The target was kynureninase from an Acidimicrobiaceae bacterium.

Target sequence: MLLDAGMERVYEKSVALSERFIQLSDQQLTTLGFDVRSPRNSDQRGSHVALFHPYAQAVGLALINEQAVIPDFRPPDLLRFGFAPLYTSFADVDATVDRIVDVVEGGGIDRWRDENPLVP

Starting nanobody, numbered sequentially along its chain: QVQLVESGGGLVQAGDSLRLSCAASGRTFSIALMAWFRQAPGKEREFVAAIIWDSGSTYYADSVRGRFTISKDNAKNTVNLRMNSLKSEDTAIYYCAAIVRDPGGSFIVLRGKKYWGQGTQVTVSS

Modelled complex:
């Protein structure tokens, strides 16, 4: 019974973390070319949130190398962010969004996209 | 703390293949990512490839995409870099790196550590 209540609280925090990330993404990242691609209904998504960006790998590399944020890259254009409820605070979610903004506004895409683009 | 040891470097001809390995030891259960960087003479250290330990997701610098393949061996805590179609521009010291964080989550704003190996020389003669 107490274990069941404890697991329910962990699940509730997991949902809350991802919902906060989605909300902040909508507020701060849409104008930077991101789009939330995970289901917005928490019953239909796992604990990760997928963001689309046309330069997703460059964003991921900039985050890993410059900002110590480690998303999963799903080619060609998705980054997935997972927030483990036992180890993640809500402030960590806010900082993740801030670091995405910093990378993009600071020219990180240009630093990390290829030197051999596929141009028509 | 984590120790990283690279191996597999050497002198090869352009067009040849080479395989680098990096073995991690110490407190390896918290490794979030392993990566390869390289530094050519007179240049800044640059990113080559990375692999996310839990998911196996990979990243590649555009200059090596399609030619280099990063892979991991979970049982040995080893990351490998298979380098095909080597060019003289690939000549560099190759460094293994690891990022250590709390298990099971995205790496968030951090006070953790990036660890580096001592490097292994790769020389590609034209």
């Amino acid at each position: 019974m107490l274990l069941d209540a404890g697991m329910e609280r962990v699940y509730e925090k997991s949902v809350a973390l991802s919902e906060r990330f989605i909300q902040l993404s909508d507020q701060q990242l849409t104008t930077l070319g991101f789009d939330v691609r995970s289901p917005r209904n928490s019953d239909q998504r796992g604990s990760h949130v997928a963001l689309f960006h046309p330069y997703a790998q460059a964003v991921g590399l900039a985050l890993i190398n410059e900002q110590a944020v480690i998303p999963d890259f799903r080619p060609p254009d998705l980054l997935r962010f997972g927030f483990a409820p036992l180890y993640t605070s809500f402030a960590d979610v806010d900082a993740t969004v801030d670091r995405i903004v910093d990378v993009v506004e600071g020219g990180g895409i240009d630093r990390w996209r290829d030197e051999n683009p596929l141009v028509p | 703390q984590v120790q990283l040891v690279e191996s597999g470097g050497g002198l090869v001809q352009a067009g040849d293949s080479l395989r680098l390995s990096c073995a991690a030891s110490g407190r390896t259960f918290s490794i979030a990512l392993m990566a390869w960087f390289r530094q050519a003479p007179g240049k800044e250290r640059e990113f080559v490839a990375a692999i996310i330990w839990d998911s196996g997701s990979t990243y590649y610098a555009d200059s090596v995409r399609g030619r280099f393949t990063i892979s991991k061996d979970n049982a040995k805590n080893t990351v490998n870099l298979r380098m095909n179609s080597l060019k003289s521009e690939d000549t560099a010291i190759y460094y293994c790196a690891a990022i250590v964080r709390d298990p099971g989550g995205s790496f968030i704003v951090l006070r953790g550590k990036k660890y580096w190996g001592q490097g292994t020389q790769v020389t590609v003669s034209s």

All structures and binding effects here were predicted, not measured, and experiments might show otherwise.

## Variant 1: G104W, S106Q, K114N

In the binder's CDR3, G104 had no stable contact, while S106 and K114 grazed target G82 and N65, respectively. The variant scored far below the starting sequence and could not be placed reliably on the target. No single substitution could be blamed.

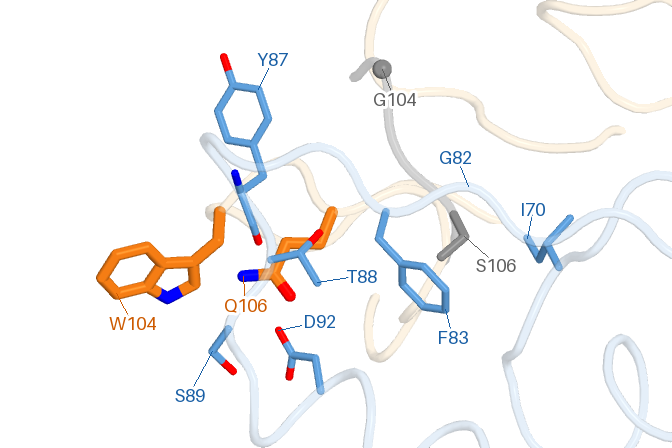
S106Q and G104W are overlaid on the earlier pose near target G82, Y87 and D92, with old side chains gray, new ones orange and target residues blue. Throughout, dashed lines are the polar contacts of just the one model drawn; the text counts only contacts that most of the models share.

## Variant 2: Y59F, S106E, F107Y

Y59 in CDR2 lay against target Q57, G60, L61, I64 and F73 and hydrogen-bonded to the P71 backbone. Binder S106 grazed target G82, and F107 made a backbone-to-backbone hydrogen bond with target I70. Predicted binding was far worse, with no dependable pose. Phenylalanine lacks tyrosine's hydroxyl, so losing the P71 bond was one possible cause.

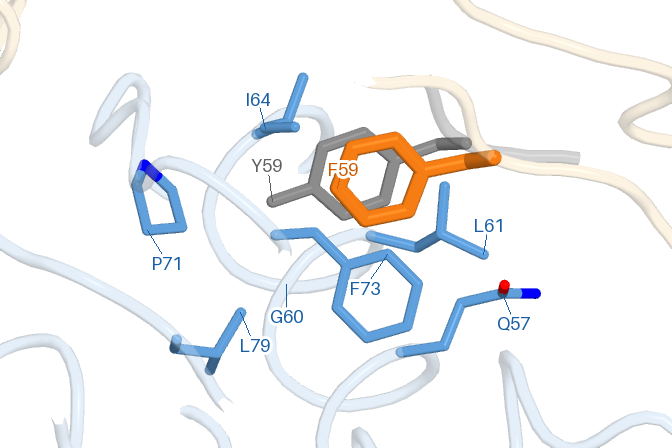
Y59F is shown among target Q57, L61, I64, P71 and F73.

## Variant 3: D102G, L110F

In CDR3, D102 had no lasting contact and L110 only brushed target A68 and R99. The pair was predicted to be advantageous, and this variant became the parent sequence. G102 remained unengaged, but F110 packed against target A68 and I70 and formed a backbone hydrogen bond with A68. Binder I108 now supplied the backbone bond to target I70 in place of F107. The new ring probably helped reseat the loop, although glycine's flexibility may have contributed.

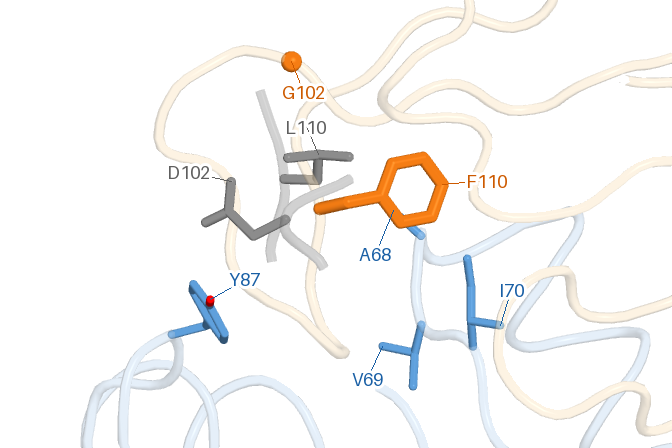
L110F and D102G appear with target A68, V69, I70 and Y87.

## Variant 4: I52R, F110Y

I52 in CDR2 rested on target I70, and binder F110 covered both A68 and I70. This variant scored below the parent sequence. R52 gained a salt bridge to target D72 and a hydrogen bond to the I70 backbone, while Y110 kept its backbone bond but stopped packing against A68. The new bonds may not have repaid the lost packing and the cost of removing water from polar groups.

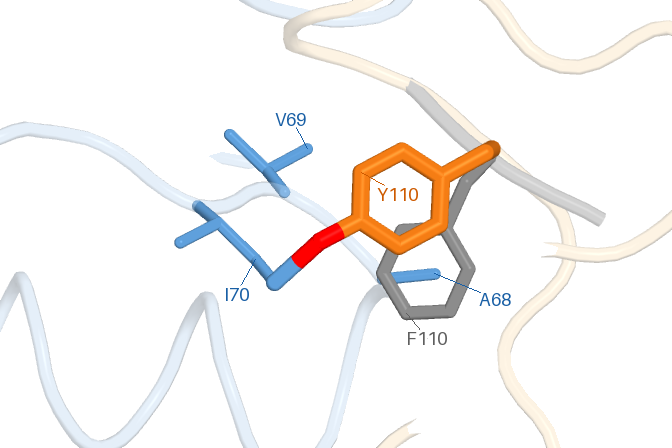
F110Y is shown beside target A68, V69 and I70.

## Variant 5: F107L, I108L, F110M

Binder F107 brushed target G82 and Y87, I108 packed against V69, F81 and F83, and F110 lay on A68 and I70. The variant was predicted to bind worse. All three new residues made only glancing contacts, and the backbone bonds to target I70 and A68 disappeared. Hydrophobicity alone was apparently insufficient without the matching shape.

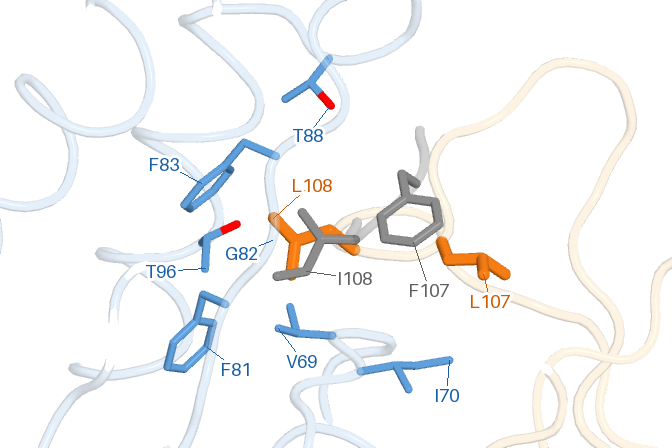
I108L and F107L appear near target V69, I70, F81 and F83.

## Variant 6: Y59I, I108M

Binder Y59 spanned target Q57, L61, I64 and F73, while I108 engaged the V69, F81 and F83 patch. Replacing both was predicted to be severely damaging, and no reliable complex emerged. Isoleucine offered neither ring nor hydroxyl at position 59, and methionine lacked branching at 108, so either could have been responsible.

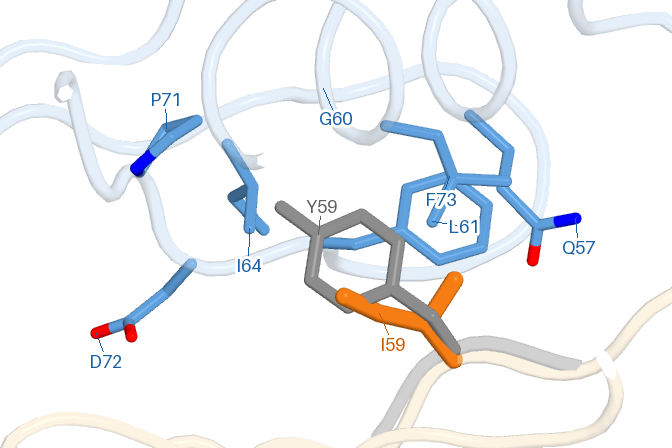
Y59I is overlaid on the earlier pose among target Q57, L61, I64 and F73.

## Variant 7: Y59H

Only Y59 changed, with its broad packing and its hydrogen bond to target P71. The variant scored far below the parent sequence and had no trustworthy pose. Histidine is aromatic and can hydrogen-bond, but its shorter, more polar side chain probably could not both fill this site and reach P71. Losing Y59 might therefore also have explained variants 2 and 6.

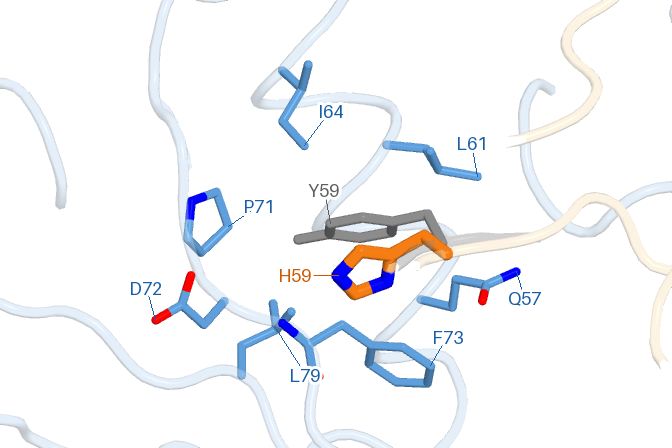
Y59H is overlaid on the earlier pose near target L61, I64, P71 and F73.

## Variant 8: S57T, I99L, F110W

S57 in CDR2 touched target D72 and hydrogen-bonded to the F73 backbone. In CDR3, I99 grazed target I64, and F110 covered A68 and I70. The variant was predicted to bind far worse, and its placement was uncertain. Added bulk at 57 or 110 may have crowded the interface, but no contacts were available to confirm this.

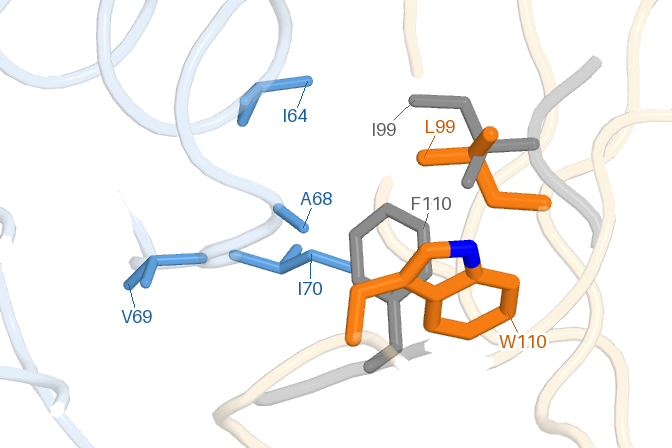
F110W and I99L are shown with target I64, A68, V69 and I70.

## Variant 9: L33V

L33 in CDR1 packed against target I64. Shortening it was predicted to be advantageous, and the variant became the parent sequence. V33 touched both target I64 and I70, and binder I99 now packed against I64. The smaller side chain plausibly let the neighboring surfaces settle closer together.

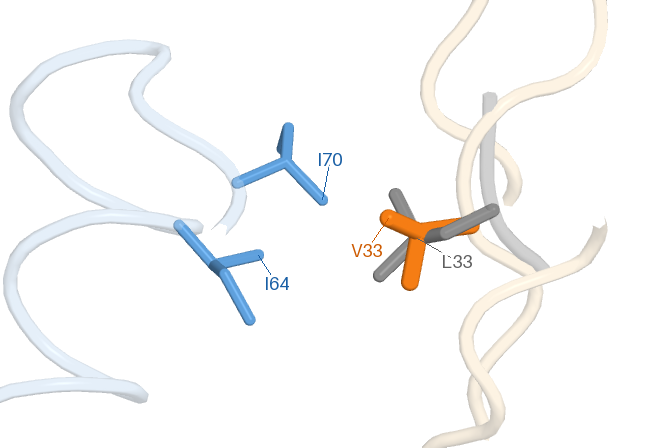
L33V appears beside target I64 and I70.

## Variant 10: T58I, I99M, G105Y

T58 in CDR2 grazed target F73, while in CDR3, I99 lay against target I64 and G105 had no stable partner. The variant scored above the parent sequence, and all three substitutions were carried forward. I58 and M99 kept their predecessors' contacts, Y105 brushed target Y87, and binder R111 gained a salt bridge to target D92. The benefit may have come indirectly from a shift in CDR3, but could not be assigned to one substitution.

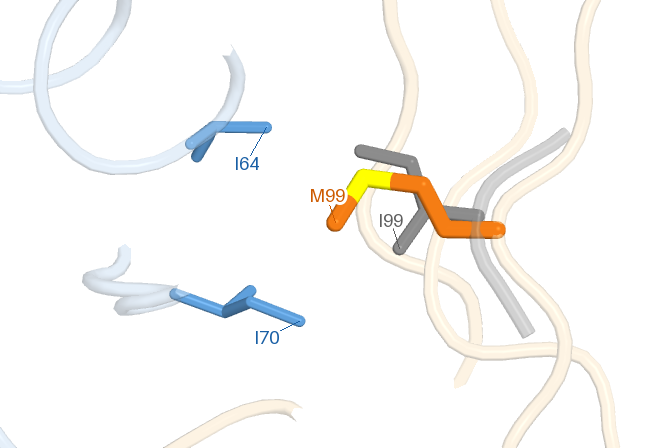
I99M is shown next to target I64 and I70.

## Variant 11: S57K, F107V, V109H

Binder S57 bonded to the target F73 backbone, F107 now rested on target A84 and Y87, and V109 lay against D92. Predicted binding was much worse, with no credible pose. Although target D72 offered an opposite charge nearby, lysine may have been too long for serine's place. Either CDR3 substitution could also have disrupted packing.

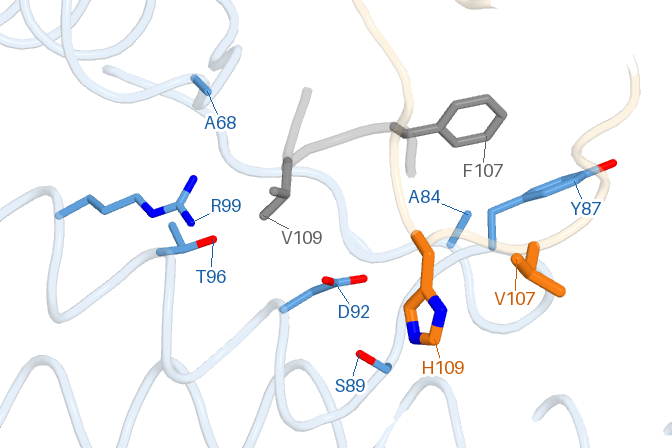
V109H and F107V are overlaid on the earlier pose near target A84, Y87 and D92.

## Variant 12: S55T, S106M, I108V

Binder S55 and S106 hydrogen-bonded to target D72 and D92, respectively, and I108 engaged target V69, I70, F81 and F83. This combination scored far below the parent sequence. T55 kept its bond, but M106 lost contact. V108 packed against target F83 and T96 without the I70 backbone bond, and binder K114 lost its bond to the target N65 backbone. The damage thus seemed to lie in CDR3.

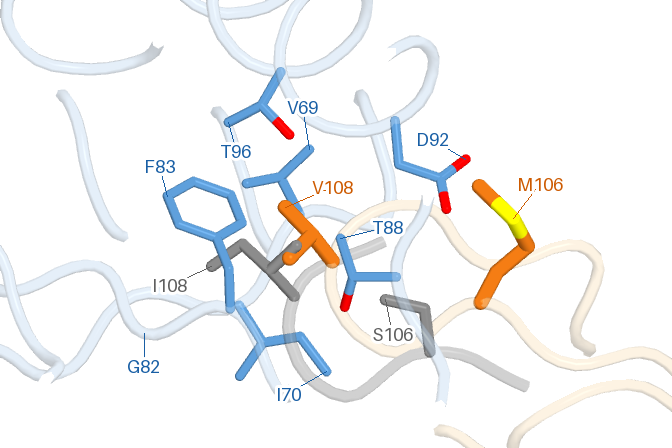
I108V and S106M appear with target V69, I70, F83, D92 and T96.

## Variant 13: S106W

Binder S106, the hydrogen-bond partner of target D92, was replaced alone. The substitution was predicted to be damaging. W106 packed against target A84 but made no bond to D92, suggesting that a small hydroxyl beside the carboxylate was worth more than added nonpolar surface.

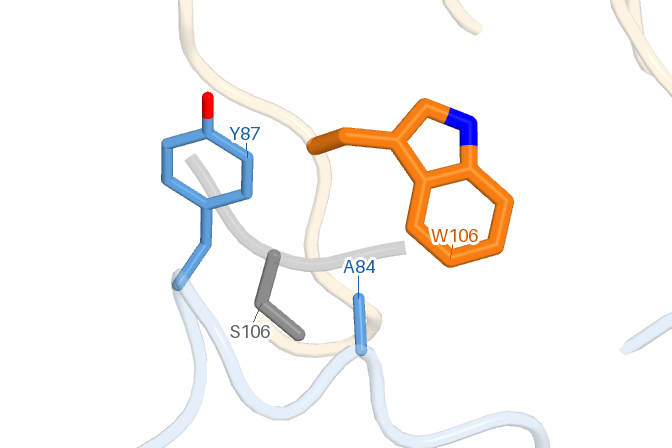
S106W is shown near target A84 and Y87, with the old binder overlaid on the new pose.

## Variant 14: S106T, F110L

Binder S106 bonded to target D92, and F110 covered target A68 and I70. The variant was predicted to bind far worse. T106 packed against target Y87 instead of bonding to D92, while L110 lost the A68 backbone bond and kept only slight contacts. Binder F107 and V109 also lost their packing against Y87 and D92. Two seemingly mild changes had apparently loosened much of the loop.

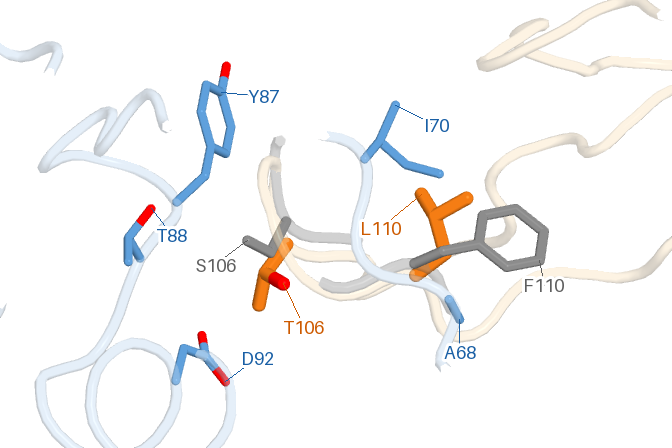
F110L and S106T appear with target A68, I70, Y87 and D92.

## Variant 15: F107Y

Binder F107 lay against target A84 and Y87. Tyrosine was predicted to be tolerated, scoring about level with the parent sequence, which was retained. Y107 still packed against Y87, though not A84, so the ring probably preserved the more useful contact.

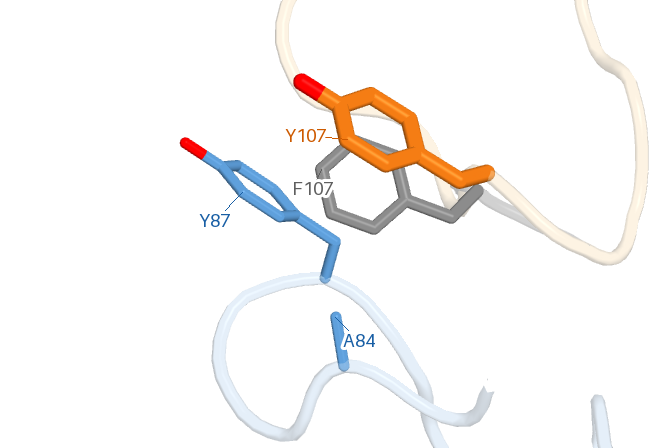
F107Y is shown beside target A84 and Y87.

## The resulting design

Variant 10 was the best overall and scored far above the start. It carried L33V, T58I, I99M, D102G, G105Y and L110F, and its interface was predicted with confidence.

Final sequence: QVQLVESGGGLVQAGDSLRLSCAASGRTFSIAVMAWFRQAPGKEREFVAAIIWDSGSIYYADSVRGRFTISKDNAKNTVNLRMNSLKSEDTAIYYCAAMVRGPGYSFIVFRGKKYWGQGTQVTVSS

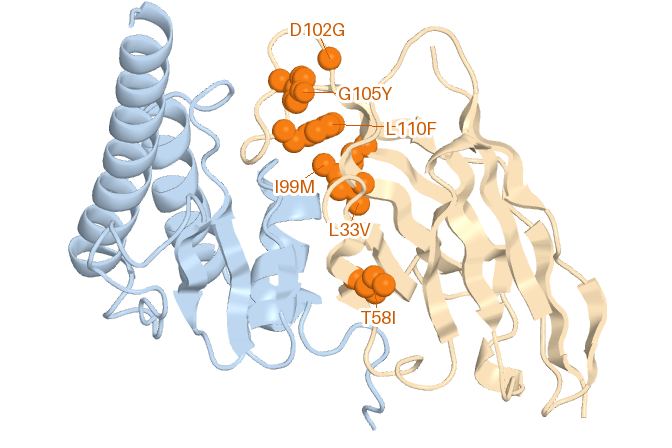
The final complex is shown with the target pale blue, the binder pale orange and the substituted side chains as orange spheres.

In CDR2, the predictions favored tyrosine at 59, its ring against the target's helical surface and its hydroxyl presumably reaching P71. The best design also kept nonpolar I52 against target I70, and small, hydrogen-bonding S55 and S57 beside target D72 and F73. In CDR1, valine was preferred to leucine at 33.

In CDR3, they favored serine at 106 for target D92, isoleucine at 108 for the V69, F81 and F83 patch, and phenylalanine at 110 over A68 and I70, with backbone bonds from both 108 and 110. Evidence for those two positions came only from combined substitutions. Binder M99 packed against target I64, R111 paired with target D92, and position 107 accepted phenylalanine or tyrosine.

The predictions argued against replacing Y59, enlarging S106, or treating hydrophobic residues at 108 and 110 as interchangeable.